Mutating a minibinder against an archaeal UPF0147 protein

The target is a UPF0147 superfamily protein from Archaea.

Target sequence: MADNKDLEEKIKQINGQMDMLINDTSVPKNVRGAISEAKEKLNSDGEYTIRVSSAIYNLDSVSNDINLPPQARTMIWGVLSLLESIKEGY

Starting minibinder sequence: HIEISFVKMSEDTLAFWRVIFTGDGRIENNAAVTENLKGEYKIHFKARDAYKSGEVIEKRGTIEISKETKDAIMKDPNILMKYALAFQKKALQ

Predicted structure:
Amino acid sequence: MADNKDLEEKIKQINGQMDMLINDTSVPKNVRGAISEAKEKLNSDGEYTIRVSSAIYNLDSVSNDINLPPQARTMIWGVLSLLESIKEGY
Amino acid sequence: HIEISFVKMSEDTLAFWRVIFTGDGRIENNAAVTENLKGEYKIHFKARDAYKSGEVIEKRGTIEISKETKDAIMKDPNILMKYALAFQKKALQ
């Protein structure tokens, strides 16, 4: 059912969401940095599942910070949800 | 204190929203709709209670929904809020 075009389209969508957050100065700097690192992992060379899992790992480590502002927690969790959705379909 | 925001990214992509219940802002409730690569539609939930002692209770869940339900949510995001509140009630008691 899934194919390369469907996968690439969803990755493009996720990249767009990450870019919006990375460039949003109302987002705390450490959150923007974590999202940027996750985007680099997602778009690196290599096996799709490894790339997605690496991006999730980066963001999940930041999401465990108990002192994140609520808006930042929501933003990170939103990106995590998108990444999980494409990982789940593989 | 209640804050509600919705994000619609595309026809088949998530509506993110956050609800903070309580005057001290300790309960957060989030839901997101996704379509995976198999074409399955799901609601992802996260309900969090940041208790004053520094303890955090966080519950996550996922349910599968029909395309009809996904389409309804995209037209009326308050449907997503109802699902999220039901999850919170069950998960956080």

All structures and binding effects described here are predicted by computation rather than measured in a laboratory.

Step 1 makes Leu14→Pro + Asn30→Asp in the starting binder. Leu14 has no steady target contact, while Asn30 hydrogen-bonds to target Thr74 and rests against Trp77. Is this variant predicted to be a stronger binder than the start?

Result: No, far weaker. It finds no reliable binding position. Proline may disrupt the second strand, and a charge may sit poorly against target Trp77, but the two effects cannot be separated.

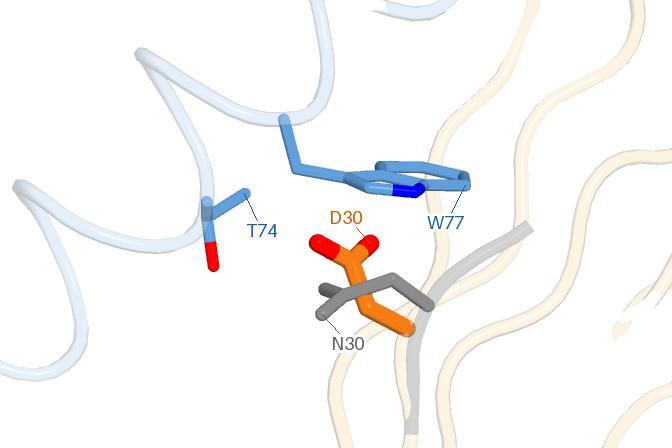
Asn30→Asp on the earlier pose near target Thr74 and Trp77, with the old side chain gray, the new one orange and target residues blue. Only one of the repeated predictions is pictured each time, with dashes for its possible hydrogen bonds; the discussion ignores those that don't recur across predictions.

Step 2 is Arg18→Lys + Phe45→Asp. Binder Arg18 makes no lasting contact, and Phe45 only grazes target Trp77. Should this pair be avoided?

Result: Yes, predicted binding drops sharply. No dependable complex emerges. Lost contacts explain little here, though replacing an aromatic strand residue with a charged one may destabilize the binder's fold.

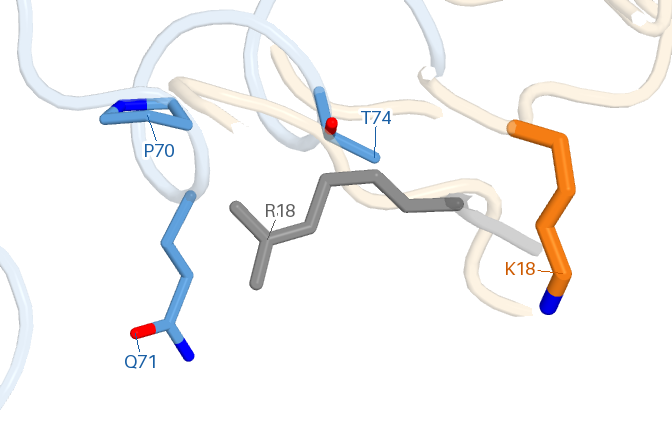
Arg18→Lys on the earlier pose, with target Pro70, Gln71 and Thr74.

Step 3 is Phe16→Asp + Arg60→Glu. Binder Phe16 has no steady partner on the target, and Arg60 leans on target Trp77. Is this variant predicted to bind worse than the current lead, still the starting design?

Result: Yes, much worse. Its placement on the target is uncertain. Removing a hydrophobic side chain from the second strand could be responsible, as could reversing the charge beside target Trp77.

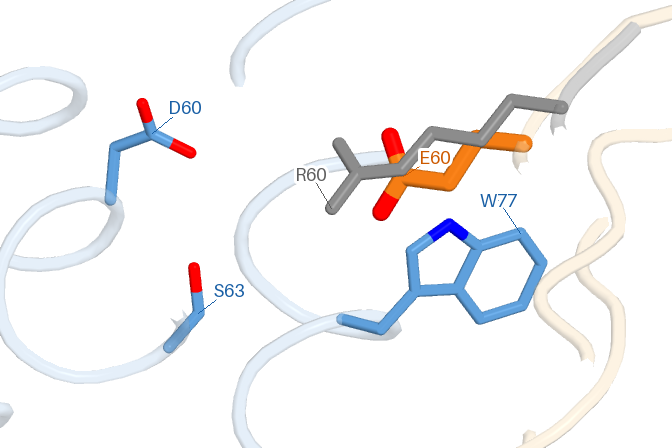
Arg60→Glu on the earlier pose, with target Asp60, Ser63 and Trp77.

Step 4 is Phe16→Asn alone, at the same second-strand position that lacks steady target contact. Is the variant likely to gain or lose affinity?

Result: It is expected to lose affinity. The binder again has no well-defined placement. Since both polar replacements fare poorly, Phe16 may support the binder's own structure.

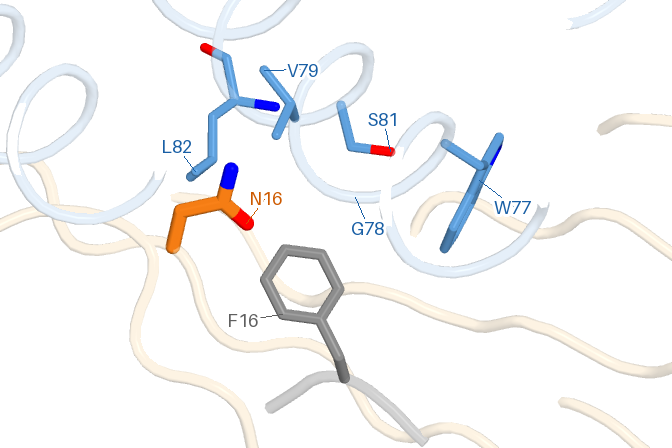
Phe16→Asn on the earlier pose, with target Trp77, Gly78, Val79, Ser81 and Leu82.

Step 5 is Asn30→Leu + Gly61→Asp. Binder Asn30, on the third strand, hydrogen-bonds to target Thr74 and touches Trp77; Gly61, on the binder's fifth strand, has no steady contact. Does the variant retain less predicted affinity than the current lead?

Result: No, it holds far more, and both mutations are carried forward. Leu30 lies against target Trp77 without the old hydrogen bond, while Asp61 finds no target partner. Binder Ser5 now hydrogen-bonds to target Thr74 and touches Pro70, and binder Ala15 also meets Thr74, although binder Thr34 leaves target Ser85. Leucine plausibly suits the nonpolar face of the tryptophan ring, but neither mutation can be credited alone.

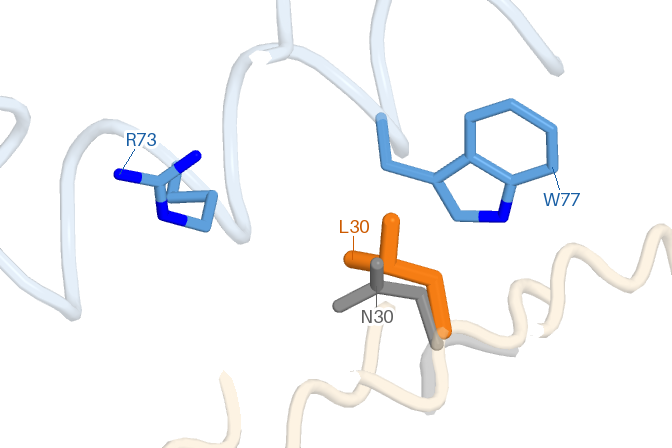
Asn30→Leu with the old binder laid onto the new pose, beside target Arg73 and Trp77.

Step 6 is Leu37→Arg + Lys42→Met. In the new lead, loop residue Leu37 nestles among target Ala2, Asp6, Leu7, Ile86 and Gly89, and binder Lys42 forms a salt bridge with target Glu88. Does the pair weaken or strengthen the modelled grip?

Result: It weakens it greatly. No credible bound arrangement appears. Arginine probably suits the largely nonpolar patch poorly, and methionine cannot form the salt bridge.

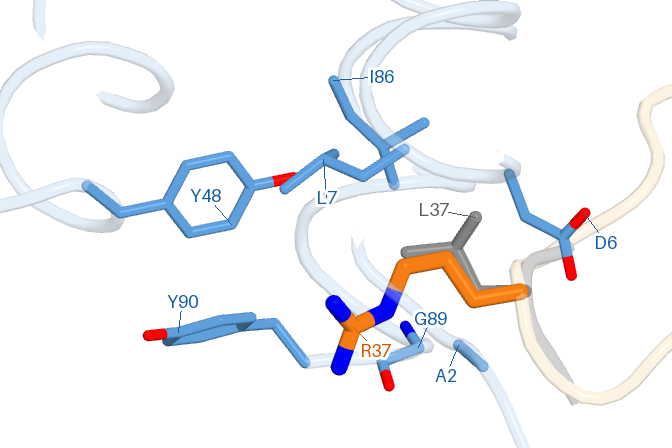
Leu37→Arg on the earlier pose, with target residues including Ala2, Asp6, Leu7 and Ile86.

Step 7 is His44→Arg. This fourth-strand histidine makes a backbone hydrogen bond with target Trp77 and lies against Trp77, Ser81 and Glu84. Is the variant predicted to be a stronger binder than the current lead?

Result: No, much weaker. Arg44 hydrogen-bonds to target Ser81 and pairs with Glu88, but the binder moves: its Glu28 loses a salt bridge to target Arg73, and its Leu30 leaves target Trp77. The compact ring seems to fit this spot better than a long charged chain that reaches for other partners.

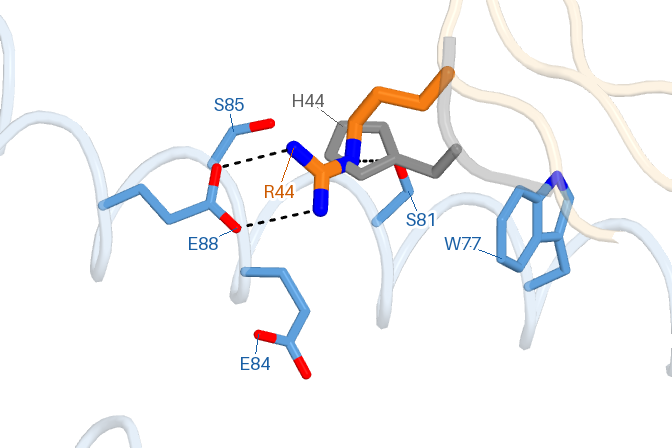
His44→Arg with target Trp77, Ser81, Glu84, Ser85 and Glu88.

Step 8 is Trp17→Ile + Leu37→Trp. Binder Trp17 covers target Pro70, Arg73 and Thr74, while Leu37 occupies the patch around target Leu7 and Ile86. Should this pair be avoided?

Result: Yes, computed binding falls steeply. The variant cannot be placed with confidence. Tryptophan may be too bulky for the leucine's site, though the isoleucine could also contribute.

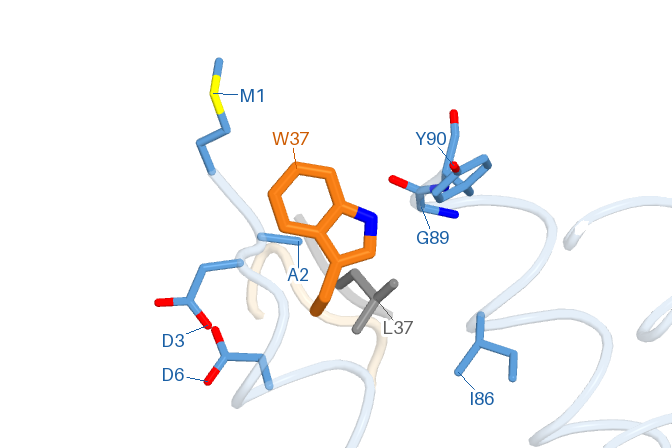
Leu37→Trp on the earlier pose, with target residues including Ala2, Asp6, Ile86 and Tyr90.

Step 9 is Val7→Leu + Lys46→Arg. Binder Val7 sits against target Gln71 and Thr74; binder Lys46 hydrogen-bonds to target Ser63 and Asn64 and lies along Trp77. Is the variant predicted to bind worse than the current lead?

Result: Yes, far worse. The binder shifts, leaving Leu7 just brushing target Gln17. Arg46 touches target Trp77 and Leu80 and trades the lysine's hydrogen bonds for a salt bridge with Glu84. Binder Ser5 and Met9 lose their hydrogen bonds to the target too. Either larger side chain might push the sheet out of alignment.

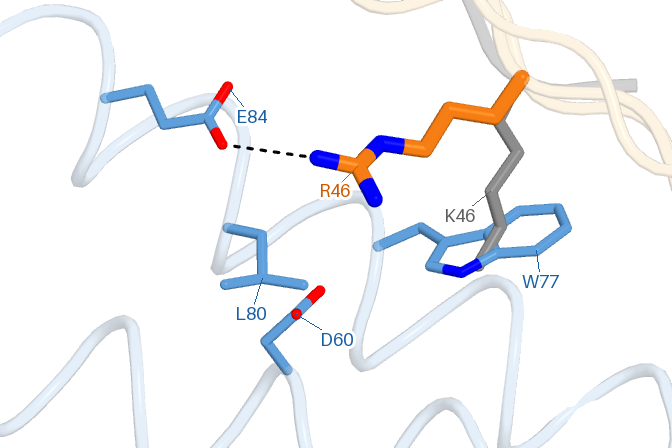
Lys46→Arg with the old binder laid onto the new pose, near target Asp60, Trp77, Leu80 and Glu84.

Step 10 is His44→Trp + Arg60→His. Binder His44 contacts target Trp77, Ser81 and Glu84, and in this lead Arg60 forms a salt bridge with target Asp60. Is affinity likely to rise or fall?

Result: It is predicted to fall a long way. No trustworthy binding mode remains. The larger ring may crowd the target helix, and a shorter, mostly neutral histidine is unlikely to maintain the salt bridge.

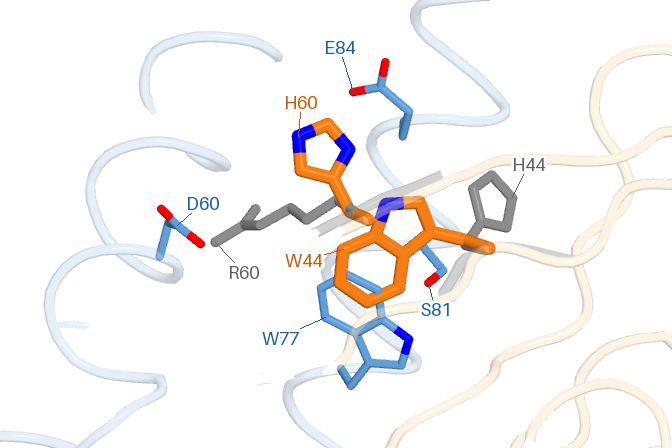
His44→Trp + Arg60→His on the earlier pose, with target Asp60, Trp77, Ser81 and Glu84.

Step 11 is Val7→Thr + Arg48→Ser. On the binder's first strand Val7 meets target Gln71 and Thr74, and on its fourth Arg48 touches target Asn64. Does this variant retain less predicted affinity than the current lead?

Result: Yes, much less. Its bound position is unresolved. Threonine keeps valine's shape but swaps a methyl for a hydroxyl, and serine lacks arginine's reach, so either could cost useful packing.

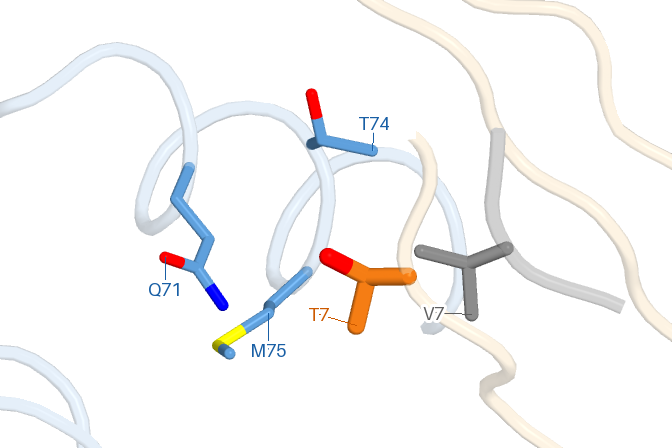
Val7→Thr with target Gln71, Thr74 and Met75.

Step 12 is Ser5→Thr + Lys46→His. Binder Ser5 touches target Pro70 and hydrogen-bonds to Thr74, while binder Lys46 bonds to target Ser63 and Asn64 and rests on Trp77. Does the pair loosen or tighten the predicted grip?

Result: It loosens it greatly. Thr5 now touches target Gln71, and His46 meets target Arg73 and Trp77, with neither keeping the earlier hydrogen bonds. The backbone hydrogen bonds at binder Met9 and His44 also disappear. This suggests that the new packing cannot make up for well-placed polar links.

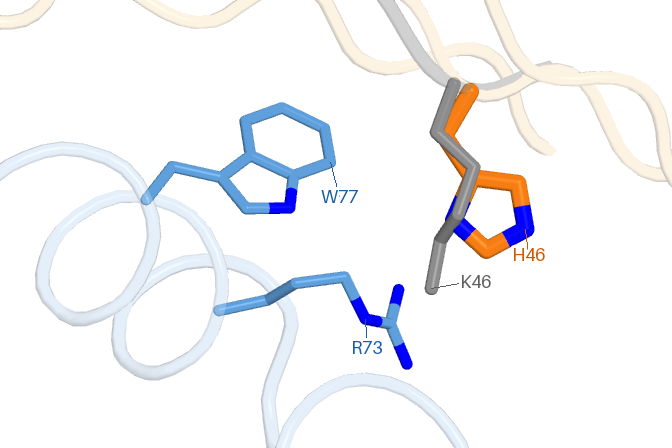
Lys46→His with the old binder laid onto the new pose, beside target Arg73 and Trp77.

Step 13 is Lys38→Met, at a binder loop position that only skims target Glu88. Is this variant predicted to be a stronger binder than the current lead?

Result: No, weaker. Met38 settles against target Asp6 and Glu9, and the binder moves. Its Trp17 and Asn29 reach target Trp77, while its Met9 meets target Met75 but loses Gly78, Val79 and the backbone hydrogen bond with Gln17. A new contact at the loop appears to come at the expense of better ones elsewhere.

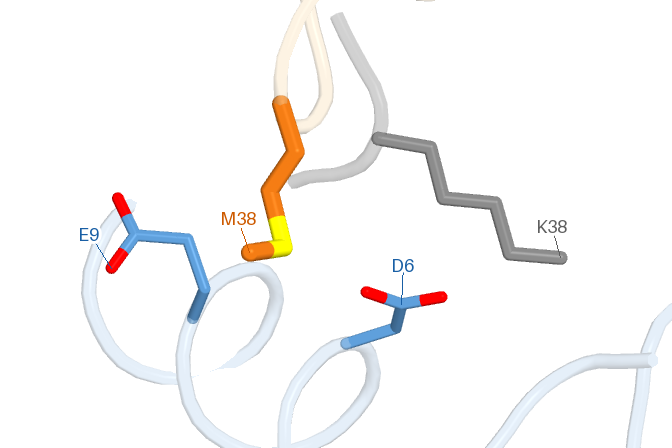
Lys38→Met with the old binder laid onto the new pose, beside target Asp6 and Glu9.

Step 14 is Val7→Ser alone, replacing the binder side chain that rests on target Gln71 and Thr74. Should this mutation be avoided?

Result: Yes, modelled binding drops heavily. No convincing complex forms, showing that this position matters in its own right. Together with the leucine and threonine variants, each of which has a second mutation, this suggests a need for both valine's size and its nonpolar surface.

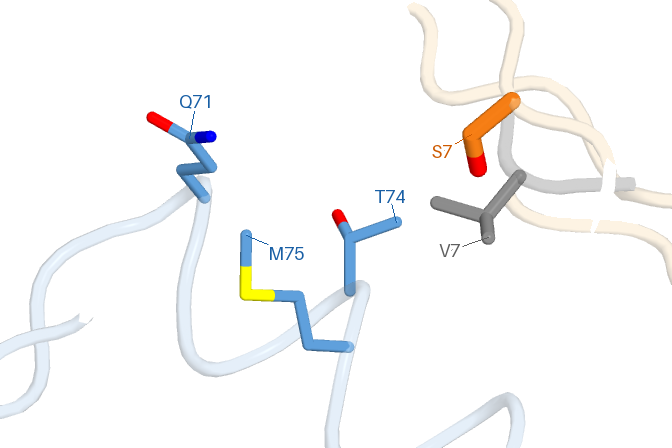
Val7→Ser with target Gln71, Thr74 and Met75.

Step 15 is Leu37→Asn, at the binder loop residue surrounded by target Ala2, Asp6, Leu7, Ile86 and Gly89. Is the variant expected to bind worse than the current lead?

Result: Yes, far worse. Where it would sit is unclear. Asparagine is close to leucine in size but polar, so hydrophobic character is probably what this patch rewards.

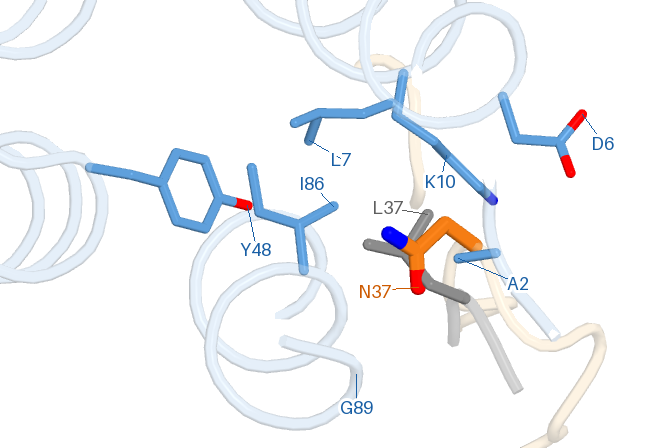
Leu37→Asn on the earlier pose, with target residues including Asp6, Leu7, Lys10 and Ile86.

Step 16 is Trp17→Ser. The tryptophan, on the binder's second strand, lies over target Pro70, Arg73 and Thr74. Is the variant likely to gain or lose affinity?

Result: It is predicted to gain affinity, and it becomes the current lead. Ser17 touches target Thr74 and hydrogen-bonds to it. Binder Glu3, Leu30 and Leu37 gain contacts with target Pro70, Arg73 and Lys10, respectively. A small hydroxyl side chain may let the sheet settle better against the helix. The earlier isoleucine offers no such bond, although its partner mutation clouds that comparison.

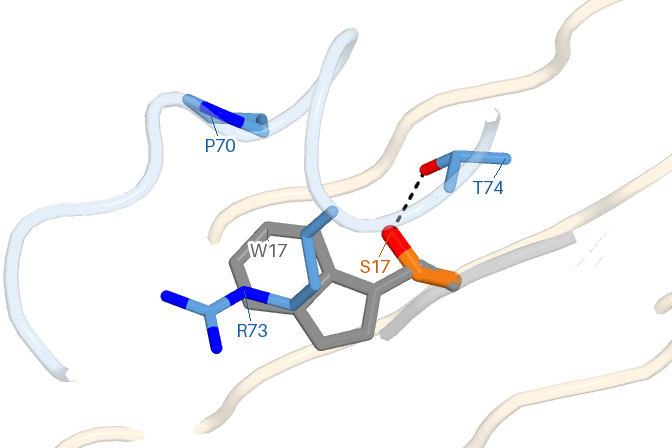
Trp17→Ser with target Pro70, Arg73 and Thr74.

Step 17 is Met9→Gln. This first-strand methionine makes a backbone hydrogen bond with target Gln17 and fits against Gln17, Gly78 and Val79. Does the variant retain less predicted affinity than the current lead?

Result: Yes, far less. Gln9 hydrogen-bonds to target Gln17 but leaves Gly78 and Val79, and the binder slides. Despite a new salt bridge from its Glu3 to target Arg73, its Ser10, Thr13 and Ala15 lose target Gln13, Leu82 and Thr74, respectively. Methionine's nonpolar chain likely anchors this part of the sheet.

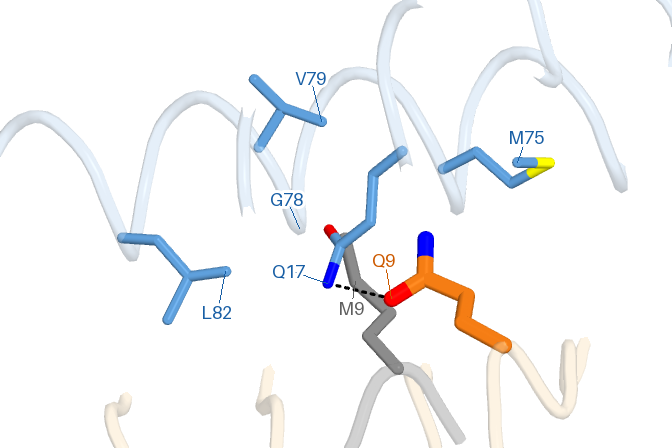
Met9→Gln with target Gln17, Met75, Gly78, Val79 and Leu82.

Step 18 is Glu28→Asp + Thr34→Val, both on the binder's third strand. Glu28 forms a salt bridge with target Arg73, and Thr34 touches target Ser81 and Leu82. Does the pair weaken or strengthen the computed grip?

Result: It weakens it greatly. Neither new residue keeps a steady contact, and the binder repositions, losing links that include its Ser10 hydrogen bond to target Gln13. Aspartate may be too short for the salt bridge, and valine may suit its surroundings less well than threonine; their shares of the loss are unknown.

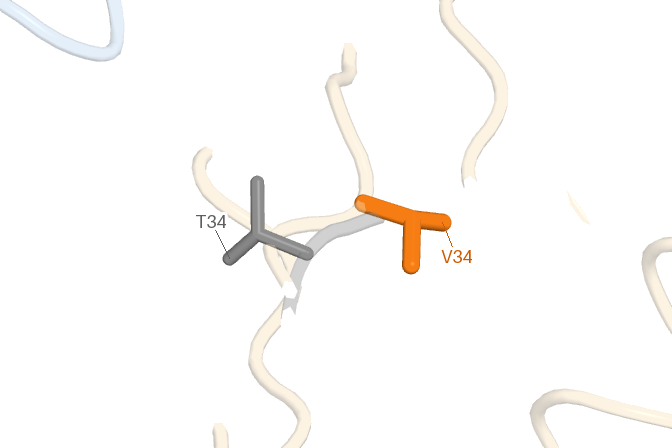
Thr34→Val with the old binder laid onto the new pose and no target residue near enough to draw.

The best design overall carries Trp17→Ser + Asn30→Leu + Gly61→Asp. It is predicted to bind far better than the start, with a confidently modelled interface.

Final minibinder sequence: HIEISFVKMSEDTLAFSRVIFTGDGRIENLAAVTENLKGEYKIHFKARDAYKSGEVIEKRDTIEISKETKDAIMKDPNILMKYALAFQKKALQ

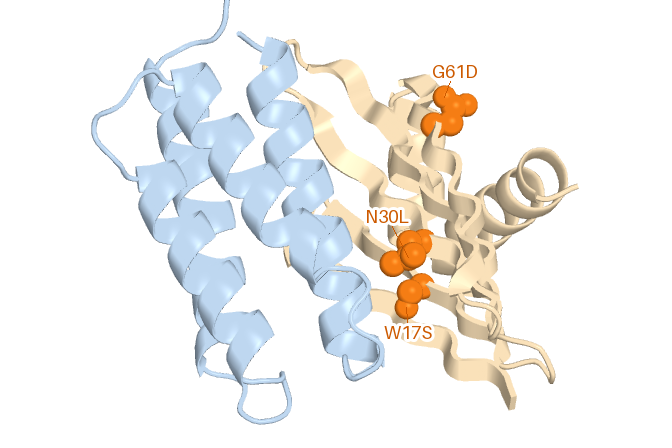
The final complex, with the target pale blue, the binder pale orange and side chains that differ from the start as orange spheres.

What does this target want from a binder? The predictions favor a sheet fitted along the target helix that carries Thr74 and Trp77. Around Thr74 they favor small binder side chains: serines at 5 and 17 for hydrogen bonds, with Val7 and Ala15 for packing. Against Trp77 they favor binder Leu30, which is only tested alongside Asp61, together with the compact ring of His44 and the long chain of Lys46.

The predictions also favor nonpolar anchors, with binder Met9 on target Gly78 and Val79, and binder Leu37 near target Leu7 and Ile86. Around them, the best design pairs its Glu28, Lys42 and Arg60 with target Arg73, Glu88 and Asp60, respectively, and its Lys46 with target Ser63 and Asn64, though none of these polar residues is mutated alone.

The predictions argue against polar replacements at binder positions 7, 9 and 37, against larger residues at 44, and against removing Phe16, which may support the fold. They also give little reward for a new contact that comes with a shifted binder, as with Arg44 or Met38.